Side-chain recognition between a nanobody and a bacterial nuclease

The target, a putative bacterial pre-16S rRNA nuclease: MQEQPRILALDVGTKTIGVAVSDPLGITAQAVETIRRQSVTQDLAQLQRLVQLYNPERFVVGYPLSMSGAPGPQAQFVETFVEHLRGLELPIDYIDERLTTKQAATALIATGMRRDKRKAVIDQQAAVLILQSYLDRRSRRQAAPDAHQEP

The starting nanobody: QVQLQESGGGLVQAGGSLKLSCTASGLIGSILQKGWFRQIARKKREFVASITRIGSRTNYLDSVKGRFIISRDDAKNTLYLQMNSLKPEDTAVYYCAAGAIESTDNDPEYFDYWGQGTQVTVSS

Structure prediction before any mutation:
Amino acid sequence: MQEQPRILALDVGTKTIGVAVSDPLGITAQAVETIRRQSVTQDLAQLQRLVQLYNPERFVVGYPLSMSGAPGPQAQFVETFVEHLRGLELPIDYIDERLTTKQAATALIATGMRRDKRKAVIDQQAAVLILQSYLDRRSRRQAAPDAHQEP
Amino acid sequence: QVQLQESGGGLVQAGGSLKLSCTASGLIGSILQKGWFRQIARKKREFVASITRIGSRTNYLDSVKGRFIISRDDAKNTLYLQMNSLKPEDTAVYYCAAGAIESTDNDPEYFDYWGQGTQVTVSS
């Protein structure tokens, strides 16, 4: 079994931070927890606990973009939090999150899930979808060992 | 889907300058990072420069720092590479690249879209 360094993905909201982690093989994203935000100091302490538990190589943070390419309405909020997150001294990658959250909501509506349950599941699932998108992109690149592979 | 088109390559004498352009079209809204890579025949593509969307942070290959300047014009969806004090060692095919992940790693694996390349030849 070849274990890979772990990756922690964050869905940073105004009231919560959704957290996901890569499995030990680096193939699937797994839900970890949802942190209820208190203060920046308390939020970072919770994330530091998760860093100690999983020993990740990096954070992946969802970034809200509009379809026009401008930062979305919550972009400033995410950027402000990420500047504090840099104090934990791990690399931080961004990836577009807006389509993953919308995809999760659409799928849950199709199953007939009640609105209140959908919100709770969406909050937990957004970090998973962010991380799974990241892992899928890395896996596709790593499966092509020739650096000049063209479309 | 994103399409990238380079222009501005050519032949130049050592010490001279060239400015490369790369125009992006298609579904560009998810692009978080753009860059330039170069390839000498039968070698791996080498990172040259990048610029992030968030904060406009730039990064350069050490051997081109101070000589090359990456910039962008968001209104024209165009990426530029100003290449000054060119050396014969800079001779390569230059590729424009764009990715949906902003990363501190400048590995070509973080870039999803690539142009067809433009030849830069620096004569001594």

The site centers on the target's strand from Ile92 to Asp96, flanked by loops and arginine-bearing helices. The nanobody's CDR3 pairs backbones with target Tyr94, while binder Leu32, Ile54 and Ile101 pack against the strand and its neighbors. Binder Asp105 and Asp112 form salt bridges with target Arg58 and Arg137, respectively.

All structures and changes in binding here come from computation, not measurement. Numbering is sequential along each chain and follows no antibody scheme. Every edit is in the binder, and each mutant is built from and compared with the best design so far.

1. p.Ala100Gly + p.Tyr110Gly + p.Asp112Val is predicted to impair binding severely. No reliable complex emerges. Valine cannot replace the salt bridge from binder Asp112 to target Arg137, and two new glycines may loosen CDR3. The starting design is retained.

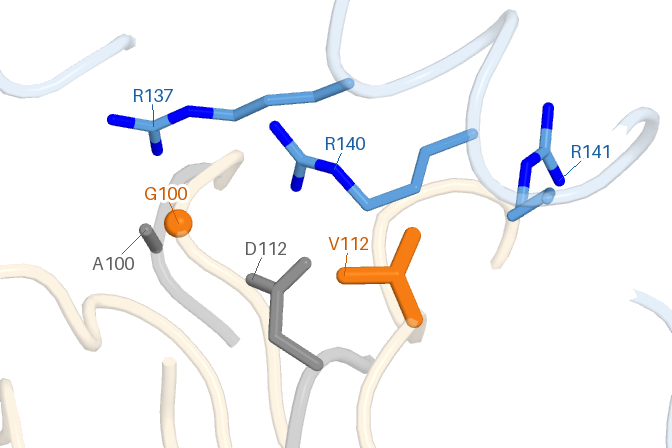
The edits p.Ala100Gly and p.Asp112Val near target Arg137, Arg140 and Arg141, with old side chains gray, new ones orange and target residues blue. Throughout, dashed lines are the polar contacts of just the one model drawn; a bond that most other predictions lack is treated as absent in the text.

2. With p.Gly29Asn + p.Glu102Gln + p.Thr104Pro, predicted affinity increases greatly. Asn29 in CDR1 rests against target Gly69 and Pro104 against target Pro91, where their predecessors scarcely reached. Gln102 preserves the backbone pairing with target Tyr94, and binder Tyr110 gains a hydrogen bond to target Arg58. Proline may also stiffen CDR3, though no edit is isolated. All three are carried forward.

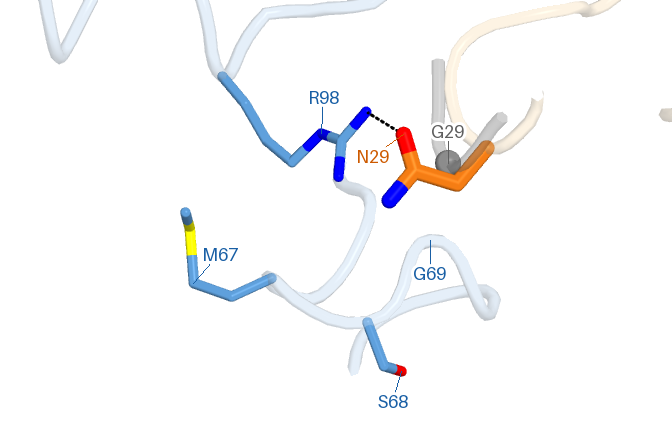
The edit p.Gly29Asn beside target Ser68, Gly69 and Arg98.

3. The mutant p.Leu32Met + p.Ile101Gln + p.Pro104Arg is predicted to bind far more weakly. Its placement on the target is uncertain. Binder Leu32 and Ile101 both covered target Ile95, a nonpolar surface that probably suits glutamine poorly, and arginine removes the proline that met target Pro91.

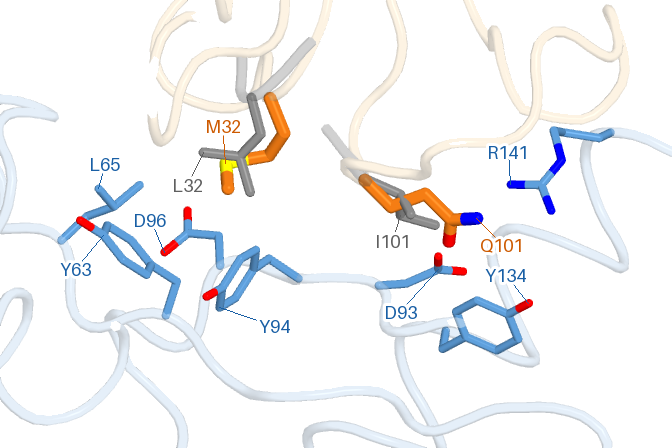
The edits p.Ile101Gln and p.Leu32Met near target Asp93, Tyr94 and Tyr134.

4. For p.Ala100Leu + p.Ser103Thr + p.Phe111Tyr, the predicted effect is positive. The longer Leu100 lies against target Arg137. Thr103 keeps serine's hydrogen bond to target Asp93, packs against that residue and also bonds to target Arg58. Tyr111 finds no lasting partner, while binder Ser30 gains a hydrogen bond to target Arg98. The added packing and bonds plausibly explain the gain, and this becomes the best design so far.

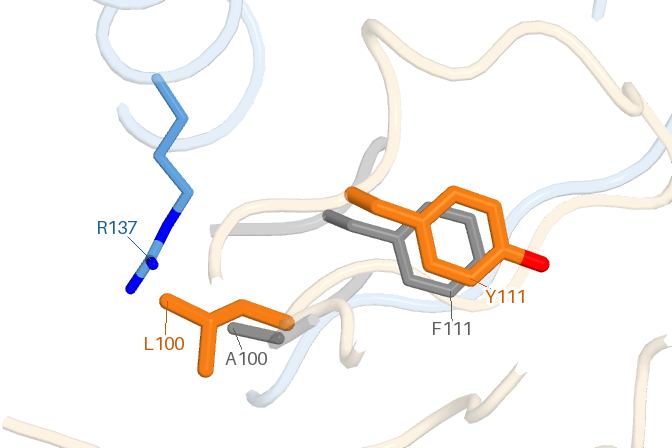
The edits p.Ala100Leu and p.Phe111Tyr with target Arg137.

5. p.Ser56Asp + p.Asn106Thr + p.Tyr110Ala leaves predicted affinity essentially unchanged. Binder positions 56 and 106 have no persistent contacts before or after. Tyr110 now only brushes the target, so its ring appears dispensable. The edits are not kept.

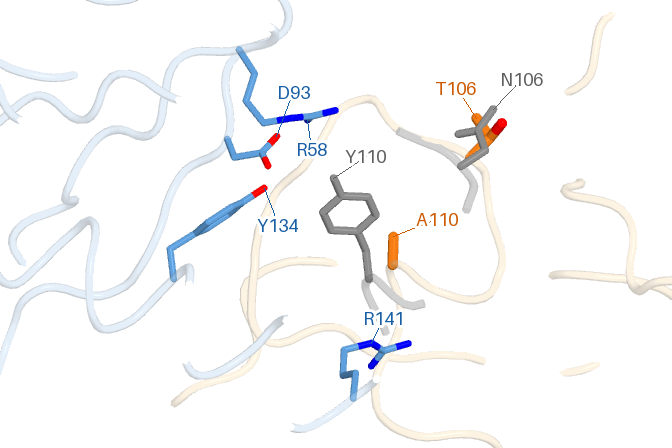
The edits p.Tyr110Ala and p.Asn106Thr near target Arg58, Asp93, Tyr134 and Arg141.

6. With p.Gln33Met + p.Arg53Lys + p.Asn106Thr, predicted affinity decreases sharply. Lys53 in CDR2 retains arginine's hydrogen bond to the backbone of target Gly69, and positions 33 and 106 remain without steady partners. Binder Thr103 loses its bond to target Arg58, but the contacts hardly explain so large a decline.

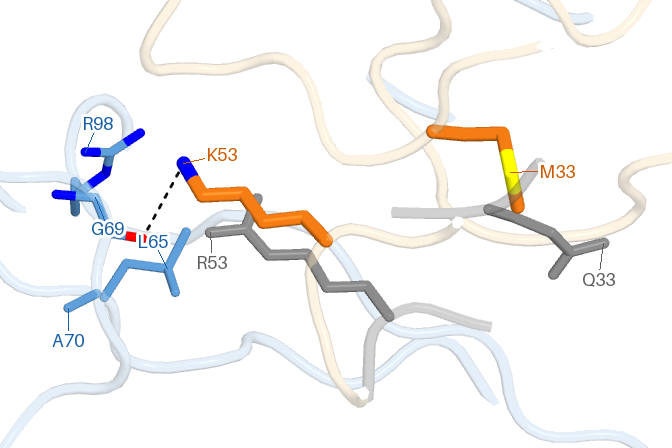
The edits p.Arg53Lys and p.Gln33Met near target Leu65, Gly69 and Arg98.

7. p.Leu32Arg + p.Pro104Ile + p.Asp105Ser is predicted to impair binding greatly. No dependable arrangement is found. Arginine puts a charge where leucine packed against target Tyr94 and Ile95, the proline is removed, and serine cannot form a salt bridge with target Arg58. Any of these could be responsible.

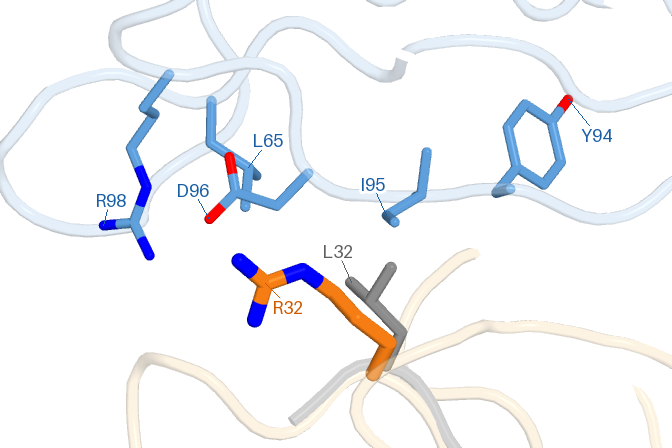
The edit p.Leu32Arg, overlaid on the earlier design's pose, near target Tyr94, Ile95 and Arg98.

8. The predicted effect of p.Lys34Met + p.Arg53Phe + p.Thr103Ser is negative. Phenylalanine has no side-chain donor for the backbone of target Gly69, and that contact disappears. Ser103 still bonds to target Asp93 but gives up threonine's packing and its bond to target Arg58. Position 34 stays out of contact, so the other two edits are likelier causes.

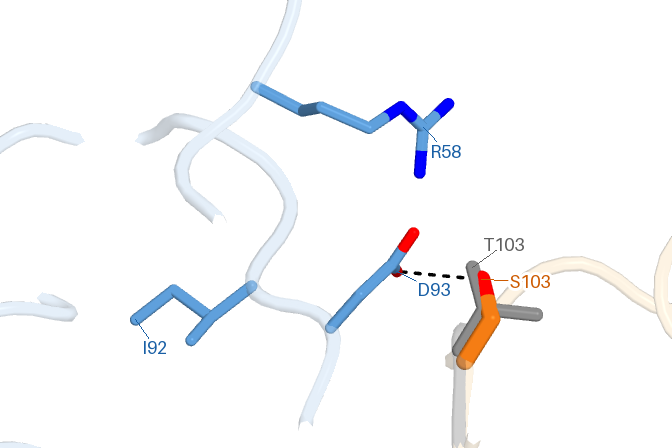
The edit p.Thr103Ser beside target Arg58, Ile92 and Asp93.

9. The mutant p.Ser56Gly + p.Ile101Thr + p.Tyr110Glu is predicted to bind more weakly. Thr101 still meets target Ile95 and Tyr134 and adds a hydrogen bond to Arg137, but no longer packs against Asp93. Glu110 forms a salt bridge with target Arg141 while approaching the similarly charged Asp93. Position 56 remains uninvolved. Repulsion and reduced nonpolar cover may outweigh the new polar contacts.

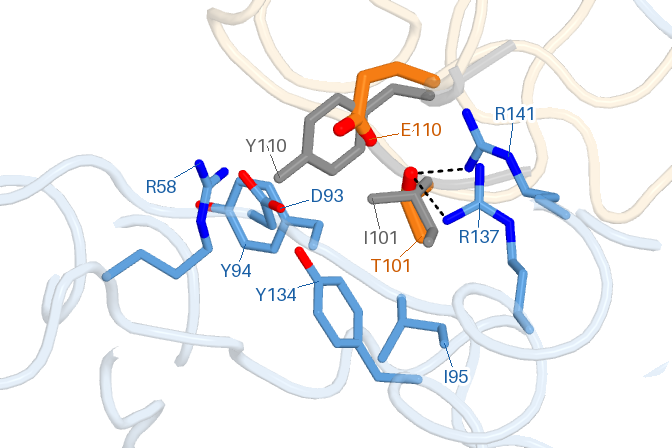
The edits p.Ile101Thr and p.Tyr110Glu among target Asp93, Ile95, Tyr134, Arg137 and Arg141.

10. p.Arg53Lys + p.Asp107Gly + p.Tyr110Ala is predicted to improve binding. Lys53 keeps the bond to target Gly69, and the backbone of Ala110 now bonds to target Arg137. Binder Asn29 gains packing against target Ser68, while Ile101 loses it against Asp93. Gly107 has no steady contact but may let CDR3 settle differently. The other two edits appeared separately in mutants 5 and 6 without a gain, which points to Gly107 or the combination. All three are adopted.

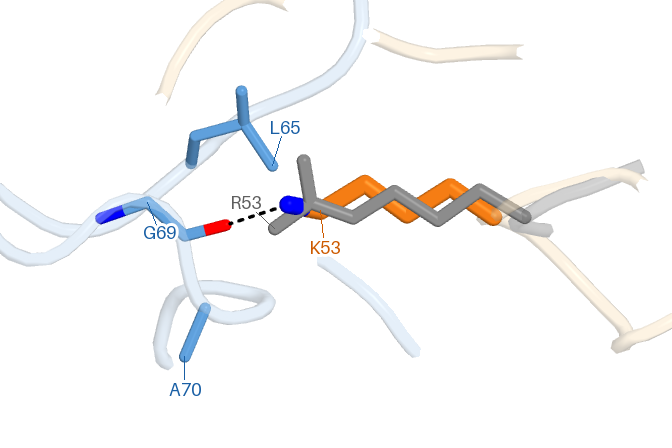
The edit p.Arg53Lys beside target Leu65, Gly69 and Ala70.

11. For p.Thr103Asp + p.Asp105Pro + p.Pro108Gln, the predicted effect is strongly negative. The complex cannot be modelled with confidence. Aspartate would face target Asp93 with a like charge where threonine offered a hydrogen bond, and Pro105 forfeits the salt bridge to target Arg58. Exchanging prolines may also reshape the loop.

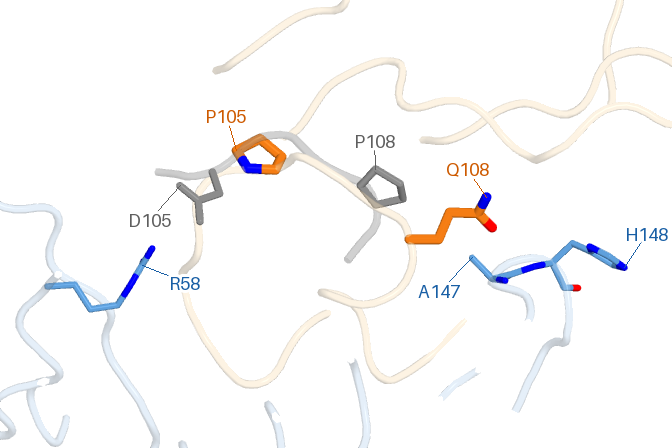
The edits p.Pro108Gln and p.Asp105Pro with target Arg58, Ala147 and His148.

12. p.Asn29Thr + p.Arg57Leu + p.Tyr111Ile is predicted to bind about as tightly as before. Thr29 keeps the packing against target Ser68 and Gly69 and adds a hydrogen bond to Arg98. Leu57 loses a salt bridge with target Glu83 but also escapes the like charge of Arg86, effects that may cancel. Ile111 preserves a backbone bond to target Arg141. The best design so far stands.

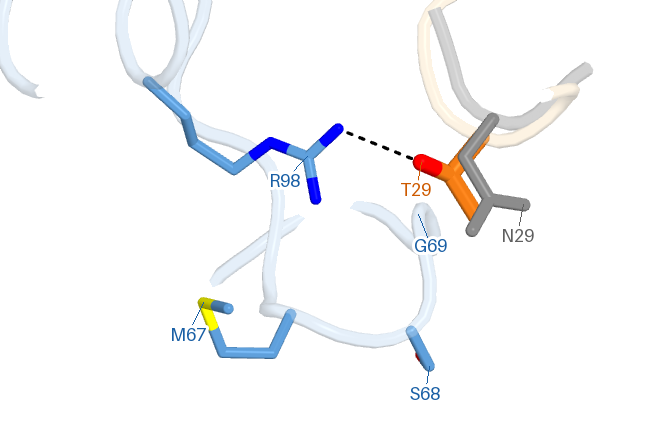
The edit p.Asn29Thr beside target Ser68, Gly69 and Arg98.

13. With p.Gly55Ala + p.Pro104Phe + p.Tyr111Gln, predicted affinity decreases markedly. Phe104 fails to reproduce proline's packing against target Pro91, and Gln111 loses the backbone bond to target Arg141. Position 55 remains out of contact. Target Arg137 also loses its hydrogen bond with binder Ala110 and its salt bridge with Asp112, suggesting a wider shift of CDR3.

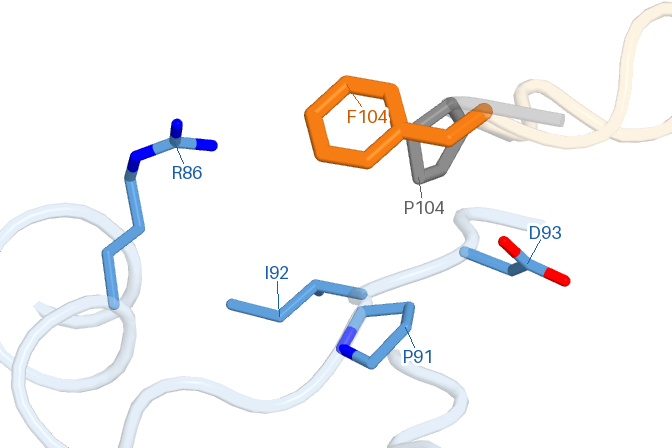
The edit p.Pro104Phe near target Arg86, Pro91 and Asp93.

14. p.Asn29Gly + p.Lys34Met + p.Arg57Thr has a neutral predicted effect. Gly29 gives up the packing against target Ser68 and Gly69, Thr57 sheds both the attraction to target Glu83 and the repulsion from Arg86, and Met34 has no steady partner. This suggests that Asn29 was not the main source of the gain in mutant 2. The edits are set aside.

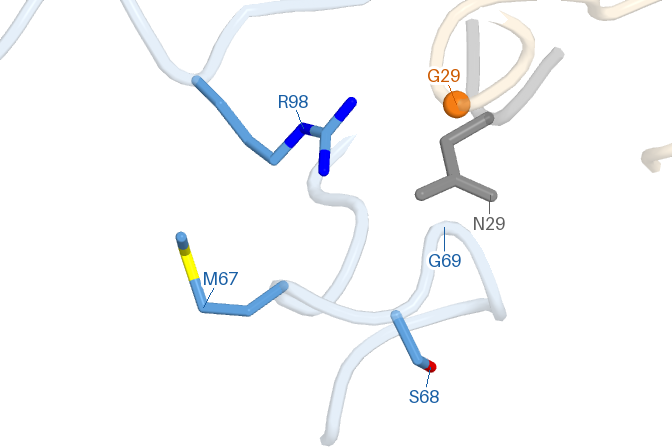
The edit p.Asn29Gly beside target Ser68, Gly69 and Arg98.

15. The mutant p.Asn29Leu + p.Arg57Asp + p.Ile101Glu is predicted to bind much more weakly. It yields no trustworthy complex. Glu101 would bring a charge onto target Ile95 and Tyr134, close to Asp93, and is the likeliest cause. Positions 29 and 57 tolerated other edits, although Asp57 could repel target Glu83.

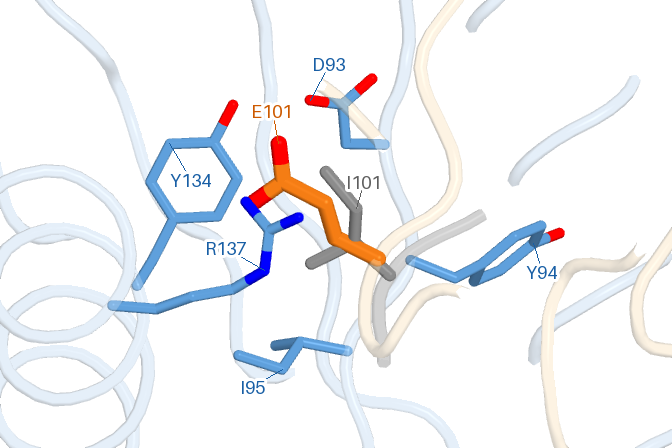
The edit p.Ile101Glu, overlaid on the earlier design's pose, near target Asp93, Ile95 and Tyr134.

16. p.Ser30Lys + p.Glu109Ile + p.Asp112Tyr is predicted to impair binding substantially. Lys30 loses serine's hydrogen bonds to target Asp96 and Arg98. Ile109 and Tyr112 make new contacts around target Arg140, Arg141 and Gln142, but Arg137 loses both its salt bridge and its bond to binder Ala110. The added packing apparently cannot replace these polar links.

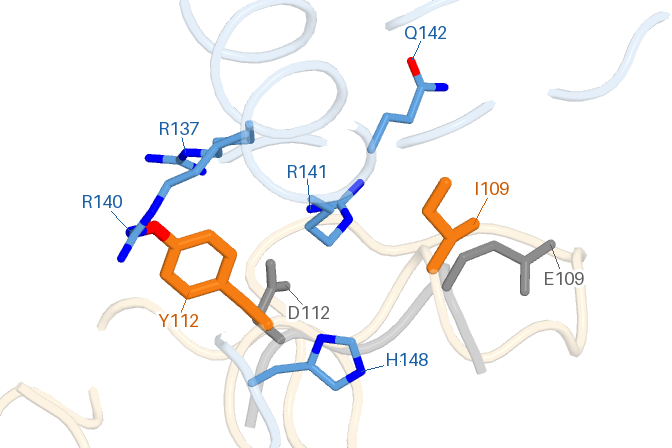
The edits p.Asp112Tyr and p.Glu109Ile near target Arg137, Arg140, Arg141 and Gln142.

The best design overall is mutant 10, which also carries the edits of mutants 2 and 4. It is predicted to bind far more tightly than the starting nanobody, with a confidently modelled interface.

Its sequence: QVQLQESGGGLVQAGGSLKLSCTASGLINSILQKGWFRQIARKKREFVASITKIGSRTNYLDSVKGRFIISRDDAKNTLYLQMNSLKPEDTAVYYCAAGLIQTPDNGPEAYDYWGQGTQVTVSS

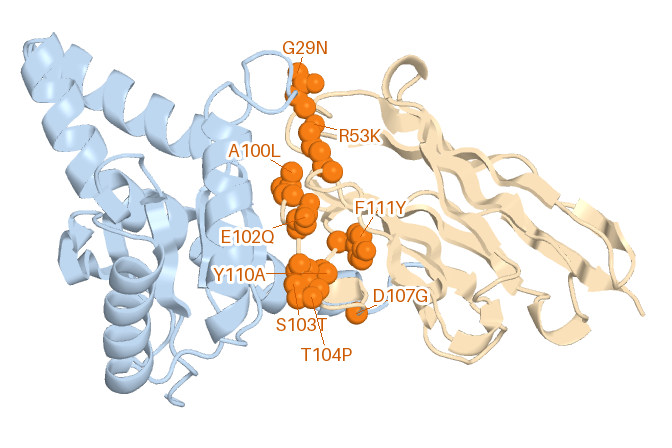
The final complex, with the target pale blue, the binder pale orange and side chains that differ from the start as orange spheres.

Because edits came in groups, the preferences at single positions are inferences. The predictions favor nonpolar binder side chains at the center: Leu32 and Ile101 over target Ile95, and the unvaried Ile54 against target Tyr63 and Tyr94. Along the strand, they favor backbone pairing at binder position 102, threonine at 103 for target Asp93, and proline at 104 against target Pro91.

Around this core, they favor binder aspartates at 105 and 112 for target Arg58 and Arg137, a small hydroxyl side chain at 30 for target Asp96 and Arg98, and a lysine or arginine at 53 for the backbone of target Gly69. Binder positions 29 and 57 appear more permissive, and 110 needs no ring. The predictions disfavor polar or charged replacements over target Ile95, acidic side chains near target Asp93, and trading the salt bridges or Pro104 for extra bulk.